Engineer: A binder for this cupin domain-containing protein from Synergistota has to cover hydrophobic side chains scattered over strands and loops, while accommodating the acidic residues and backbone groups among them.

The target sequence is: MEQGIVVKNTAELEHSTVGDLCSLAEVLHPKNEKLPFCGFSLSHAEILPHGCTIPHRMMKSSEVYWVIEGSGTLFINGTPVALKKGIAVMVPPSAEQYAVNDSDKILEFLCIVSPPWDKSDEEII

The starting minibinder is: SKRRENLRRAKKMALFIIEEKKETGVKFNAKKLEEILSNYMRVIGLSESDIKKILEKAKKAKSYSEFYSEVKKAVEAL

Modelled complex:
């Protein structure tokens, strides 16, 4: 396979708990895939009915939520933003954020974090 | 009932958020806890009357333990 080409299948990735009834898998991160040219990380997240992410902020990175399936609410600095299939939301650096699934279906979304997600950049609020 | 389930969810969420903040060393802030929890309670479908009753004493708390104790007490009384 050509250098810098990475193929991932989220169905094969292991998700870990990152909130209440919320799980996440890193799909692409340049530290894991030797992608020095990559300026972002990509993760896949699922929130089960009535779950939520841990309220947090990224001090330097922006984060895009891109909804694959389901519905919910993303709070950005306390402002509610409706989530549904096809919605993409840009969250700027330092903004407080958390997503809530208030439905009876799984809320599934991608997260694109730029610069790539780093634990030292995350602040629990 | 759906209301009873949502009351349980609110209590569970309060405990979850408080324990995460304690474990990560976040300084206690009753106003921030009230904001986050009221937003959660509203979107899951609790009434404004129930939200007010759950948080009216908790928002005056001076510690995580006191805040959760007041939430738990209020939820169990409803």
């Amino acid at each position: 396979m050509e250098q810098g080409i990475v193929v991932k299948n989220t169905a094969e990735l292991e998700h870990s708990t990152v909130g209440d009834l919320c799980s996440l898998a890193e799909v692409l991160h340049p530290k894991n895939e030797k992608l020095p040219f990559c300026g972002f990380s990509l993760s896949h997240a699922e929130i089960l009915p009535h779950g939520c992410t841990i309220p947090h902020r990224m001090m330097k990175s922006s984060e895009v939520y891109w909804v694959i399936e389901g519905s919910g609410t993303l709070f950005i600095n306390g402002t509610p933003v409706a989530l549904k299939k096809g919605i993409a939301v840009m969250v700027p650096p330092s903004a407080e954020q958390y997503a809530v699934n208030d439905s009876d279906k799984i809320l599934e979304f991608l997260c694109i974090v730029s610069p790539p997600w780093d634990k030292s950049d995350e602040e629990i609020i | 009932s759906k209301r009873r389930e949502n009351l349980r969810r609110a209590k569970k969420m309060a405990l979850f958020i408080i324990e995460e903040k304690k474990e990560t060393g976040v300084k206690f802030n009753a106003k921030k806890l009230e904001e986050i929890l009221s937003n959660y309670m509203r979107v899951i479908g609790l009434s404004e009357s129930d939200i007010k009753k759950i948080l009216e004493k908790a928002k005056k708390a001076k510690s995580y333990s006191e805040f959760y104790s007041e939430v738990k007490k209020a939820v169990e009384a409803l």

Analyst: The binder addresses that surface with helix 1, helix 2 and the loop between them. All structures and outcomes here come from comparing computed models of the interface, with nothing measured. Each design is judged against the parent sequence, meaning the best one so far.

Engineer: What do R9Q, F16L and T24N do together in helix 1?

Analyst: This design outperforms the start in silico. Q9 still touches target H50 but loses arginine's hydrogen bond, and N24 keeps threonine's contact with target I124. F16 lay against target G19, D20 and I54, whereas the smaller leucine meets target L21. Binder M13 now reaches target L21 and G51, and binder E20 reaches target I54. The helix may be settling differently, though no edit can be credited alone. All three enter the parent sequence.

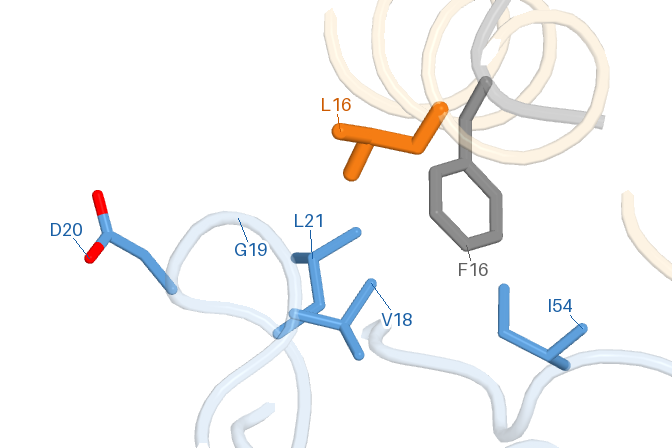
F16L is shown near target G19, D20, L21 and I54, with the old side chain gray, the new one orange and target residues blue. The close-ups each come from a single predicted structure, whose polar contacts are dashed; some don't hold up in repeat predictions, and the text doesn't count them.

Engineer: How about V26F in the loop, with K32H and I36Y in helix 2?

Analyst: The modelled interaction gets much weaker. In the parent sequence, V26 touches target I124, K32 forms a salt bridge with target E96, and I36 rests on target P55 and Y98. The variant has no reliable placement, so its contacts are unknown. A mostly neutral histidine would probably give up the salt bridge, and the aromatic rings may crowd spots that suit smaller side chains.

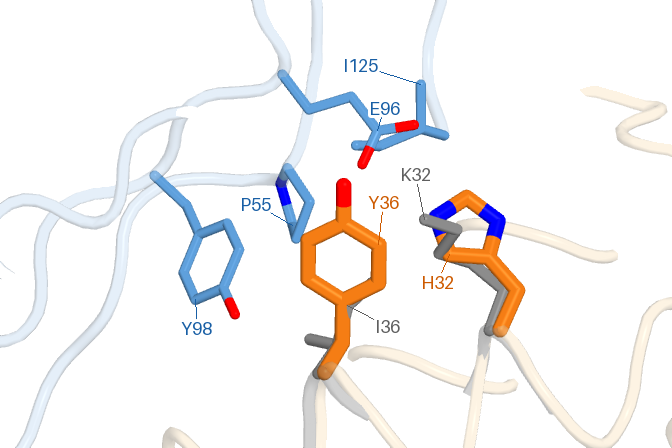
I36Y and K32H are overlaid on the parent sequence's pose, near target P55, E96 and Y98.

Engineer: What happens with E35A and Y40M, both in helix 2?

Analyst: The design underperforms badly in silico, and its position on the target is uncertain. Y40 normally hydrogen-bonds to the backbone of target H50 and lies against target H50, C52 and V100. Methionine has neither the hydroxyl nor the ring. Removing E35, which starts out near the like charge of target E96, looks harmless, so I suspect Y40M, although the two are not separated.

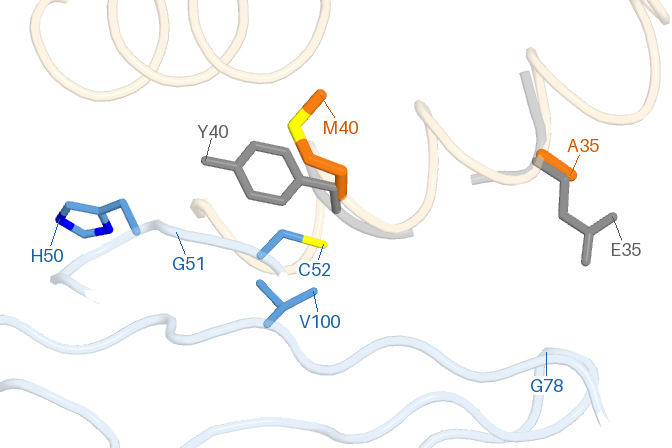
Y40M and E35A are superimposed on the parent sequence's pose, with target H50, C52, G78 and V100.

Engineer: And K12R and K21Y in helix 1, plus V26E?

Analyst: That combination falls far below the parent sequence in silico. K12 only grazes target D20, but K21 hydrogen-bonds to the backbone of target I125, and V26 covers neighbouring I124. Tyrosine may not reproduce that bond, and glutamate would put a charge against a hydrocarbon side chain. No dependable arrangement emerges to check either idea.

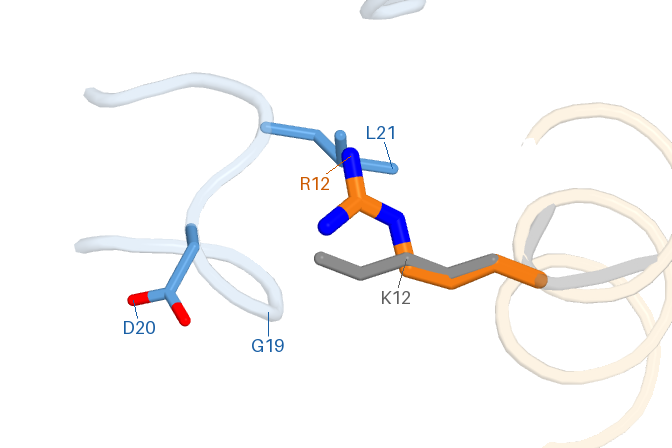
K12R is placed on the parent sequence's pose beside target G19, D20 and L21.

Engineer: What does N39S do alone in helix 2?

Analyst: It makes the modelled interaction much weaker, leaving no trustworthy binding geometry. N39 sits against target F75 and hydrogen-bonds to target Y98. Serine is also polar, but it is shorter and probably cannot do both jobs. A hydrogen-bonding group helps only if it reaches its partner.

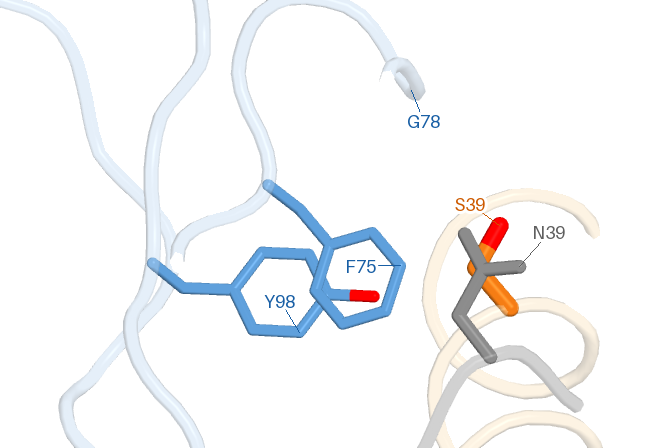
N39S appears with target F75, G78 and Y98.

Engineer: What about E5N, M13K and E20K along helix 1?

Analyst: Together they underperform by a wide margin in silico, and the binder cannot be placed with confidence. E5 has no consistent target contact. M13, however, nestles against target L21, G51 and C52, while E20 touches target I54. Lysine resembles methionine in shape, but burying its charge is costly, which makes M13K a plausible cause.

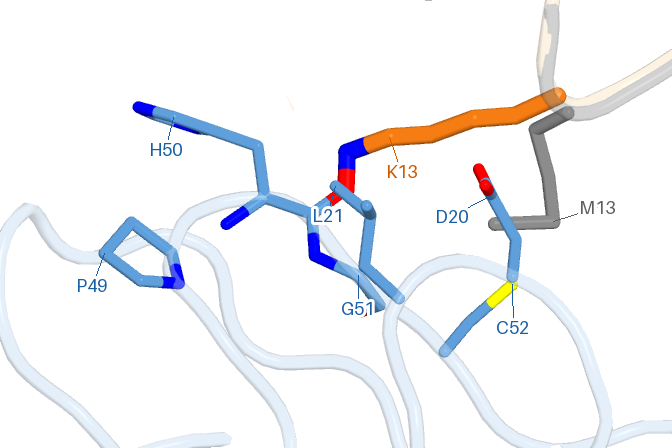
M13K is drawn among target D20, L21, H50, G51 and C52.

Engineer: Suppose helix 2 takes I36V, N39Y and Y40N.

Analyst: The modelled interaction weakens sharply, with no clear docking position. Valine shortens the side chain facing target P55 and Y98. The other edits swap asparagine and tyrosine, putting a large ring by target F75 and a small amide by target C52 and V100. That probably disrupts the hydrogen bonds to target Y98 and H50, since each depends on where its side chain starts and how far it extends.

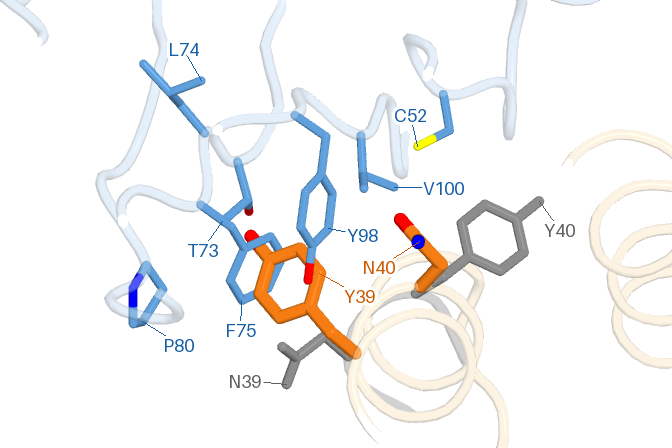
Y40N and N39Y are laid over the parent sequence's pose, near target C52, F75, Y98 and V100.

Engineer: How does E20A fare by itself in helix 1?

Analyst: It outperforms the parent sequence in silico and is carried forward. Alanine keeps the contact with target I54, and binder K21 now rests against target I125 as well as bonding to its backbone. The likely benefit is removing a charge from beside a hydrophobic residue. Alanine also favors helices, which may contribute.

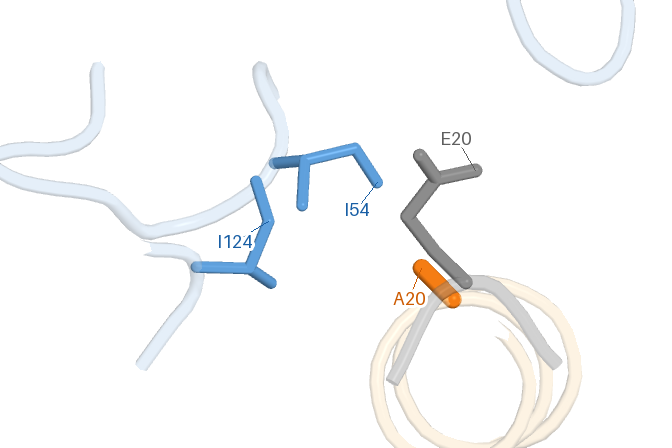
E20A is shown beside target I54 and I124.

Engineer: From there, what comes of L16K in helix 1 and V43F in helix 2?

Analyst: A much weaker modelled interaction, without a credible pose. L16 touches target G19 and L21, where lysine would bring charge to a largely nonpolar contact. V43 fits against target T73, F75, V100 and D102, and phenylalanine may be too large for that space. Either edit could be responsible.

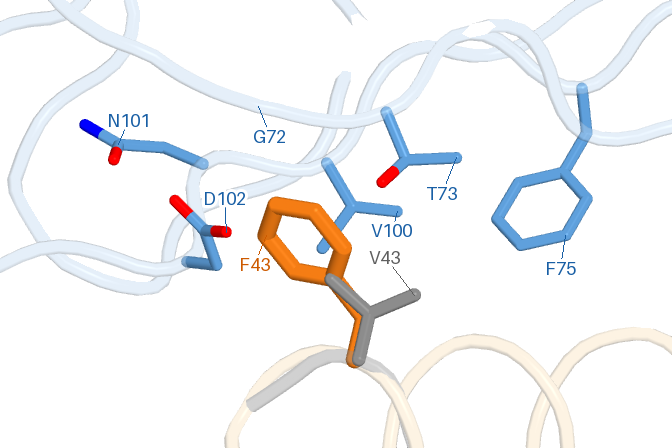
V43F is overlaid on the parent sequence's pose among target T73, F75, V100 and D102.

Engineer: What if N39S is paired with N6H in helix 1?

Analyst: The pair underperforms heavily in silico, and its contacts cannot be read reliably. N6 only brushes target H50, whereas N39 engages target F75 and Y98. Serine alone causes a large loss in the earlier design, so it could explain this one too. The histidine does not rescue it.

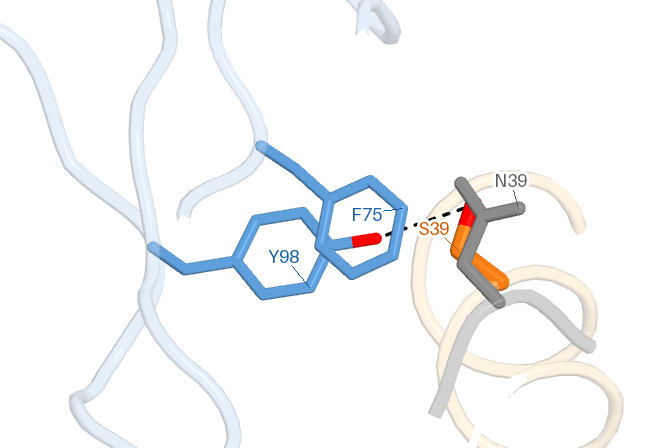
N39S is pictured next to target F75 and Y98.

Engineer: How do A20H and N24S in helix 1 work with E35M in helix 2?

Analyst: The modelled interaction becomes far weaker. A20 touches target I54, N24 touches target I124, and E35 just skims target G78 and Y98. A polar histidine may suit the isoleucine poorly, and serine may fall short of its partner. With no settled pose for the variant, the contacts do not identify the cause.

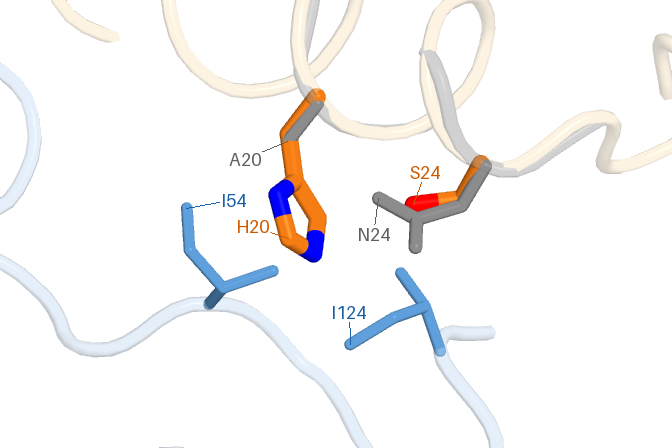
A20H and N24S are set on the parent sequence's pose beside target I54 and I124.

Engineer: And V26M alone, in the loop?

Analyst: It underperforms severely in silico, leaving the binder's placement unresolved. Valine and methionine are both hydrophobic, so that property alone seems insufficient beside target I124. The compact, branched valine may fit the contact or support the loop in a way that a long, flexible chain cannot.

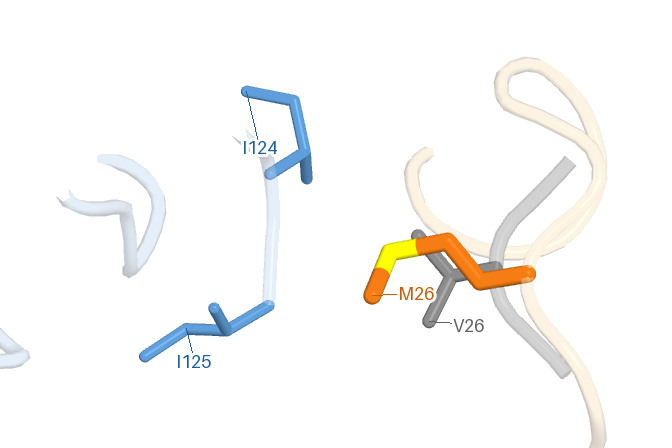
V26M appears alongside target I124 and I125.

Engineer: What about L16F, restoring the starting residue, together with E35L?

Analyst: The modelled interaction gets much weaker, although here the new contacts can be read. F16 meets target G19, D20, C52 and I54, giving up leucine's contact with target L21. Binder M13 loses target L21 and G51, and binder A20 loses target I54. L35 only grazes target Y98, while binder I36 gains a backbone hydrogen bond to that residue. The helix 1 losses mirror the gains seen with F16L, suggesting that the ring displaces its neighbours' contacts, but neither design isolates position 16.

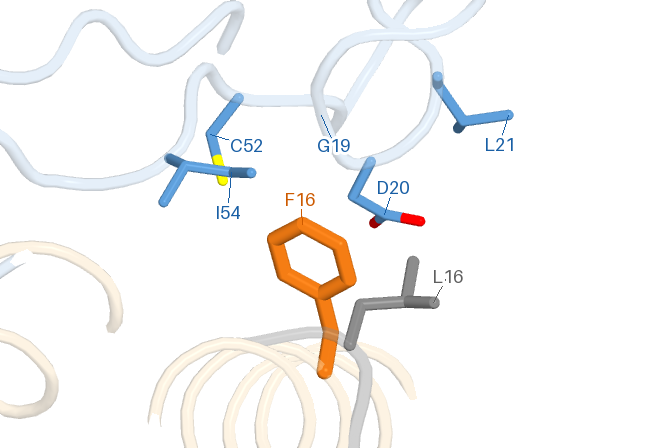
L16F is shown with target G19, D20, L21, C52 and I54.

Engineer: What is the effect of N24M in helix 1 with V43W in helix 2?

Analyst: The design greatly underperforms in silico and has no convincing bound arrangement. Methionine lengthens the side chain facing target I124. Tryptophan puts a double ring where valine fits against target T73, F75, V100 and D102. Crowding there would agree with the V43F design, though both include another edit.

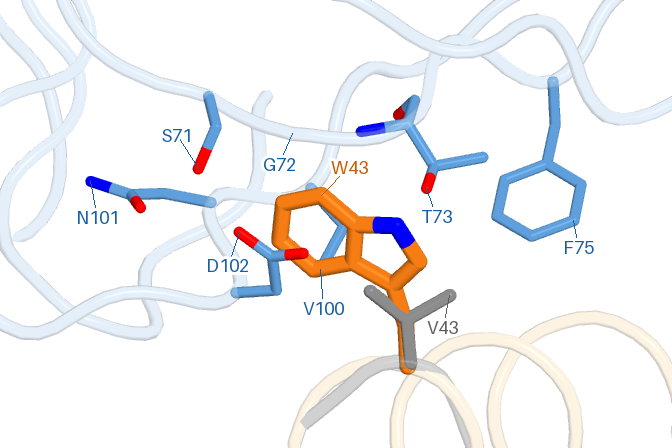
V43W is superimposed on the parent sequence's pose near target T73, F75, V100 and D102.

Engineer: And K21M in helix 1, with N39Y and V43N in helix 2?

Analyst: They weaken the modelled interaction greatly. Methionine cannot make lysine's side-chain hydrogen bond to target I125, tyrosine replaces the amide that bonds to target Y98, and asparagine brings polarity against target F75 and V100. Each is a plausible cost, but the pose is too uncertain to rank them.

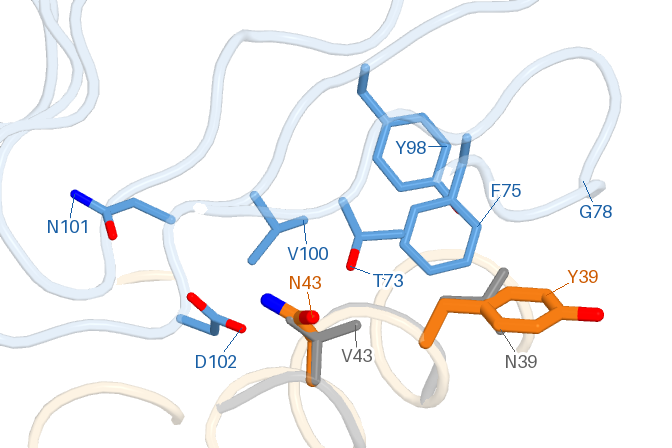
V43N and N39Y are mapped onto the parent sequence's pose with target T73, F75, Y98 and V100.

Engineer: What do Q9Y and A20Y do in helix 1?

Analyst: The modelled interaction gets stronger, and both edits are kept. Y9 lies against target H50 as glutamine did, now offering an aromatic face. Y20 retains target I54 and also reaches target I124. Bridging those isoleucines is an attractive explanation, though the gain belongs to the pair of edits.

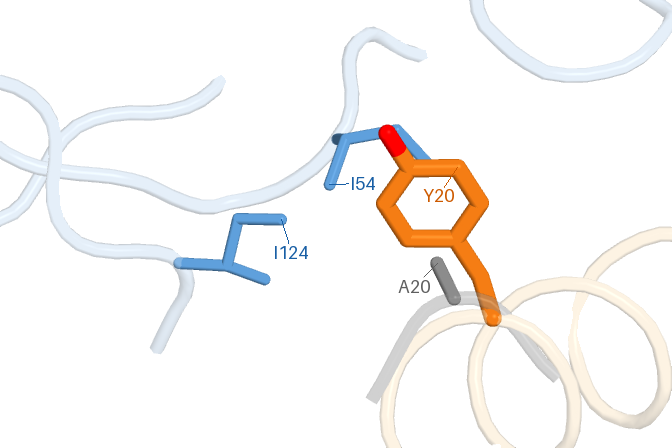
A20Y is drawn with target I54 and I124.

Engineer: Which design is best overall?

Analyst: That one, which far outperforms the start in silico. Relative to the start, it carries R9Y, F16L, E20Y and T24N.

Its sequence is: SKRRENLRYAKKMALLIIEYKKENGVKFNAKKLEEILSNYMRVIGLSESDIKKILEKAKKAKSYSEFYSEVKKAVEAL

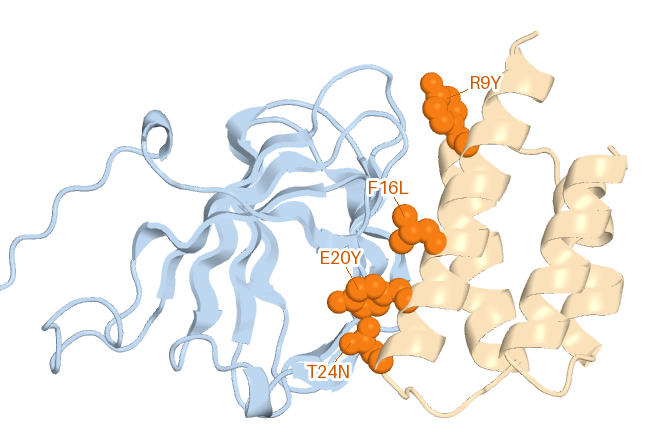
The whole final complex shows the target in pale blue and the binder in pale orange, with side chains that differ from the start as orange spheres.

Engineer: So what does this target want from a binder?

Analyst: On helix 1, the predictions favor uncharged packing: Y9 against target H50, M13 against target L21, G51 and C52, a modest L16 by target G19, and Y20 across target I54 and I124. Binder K21 bonds to the backbone of target I125, while N24 and the loop's compact V26 cover target I124.

On helix 2, they favor keeping K32 opposite target E96, I36 on target P55 and Y98, and a small hydrophobic V43 by target F75 and V100. N39 and Y40 supply hydrogen bonds to target Y98 and the backbone of target H50, respectively.

Single edits argue against glutamate at binder position 20, methionine at 26 and serine at 39. Combined edits suggest, less firmly, avoiding charge at 13 and 16, large rings at 16, 36 and 43, and replacement of Y40.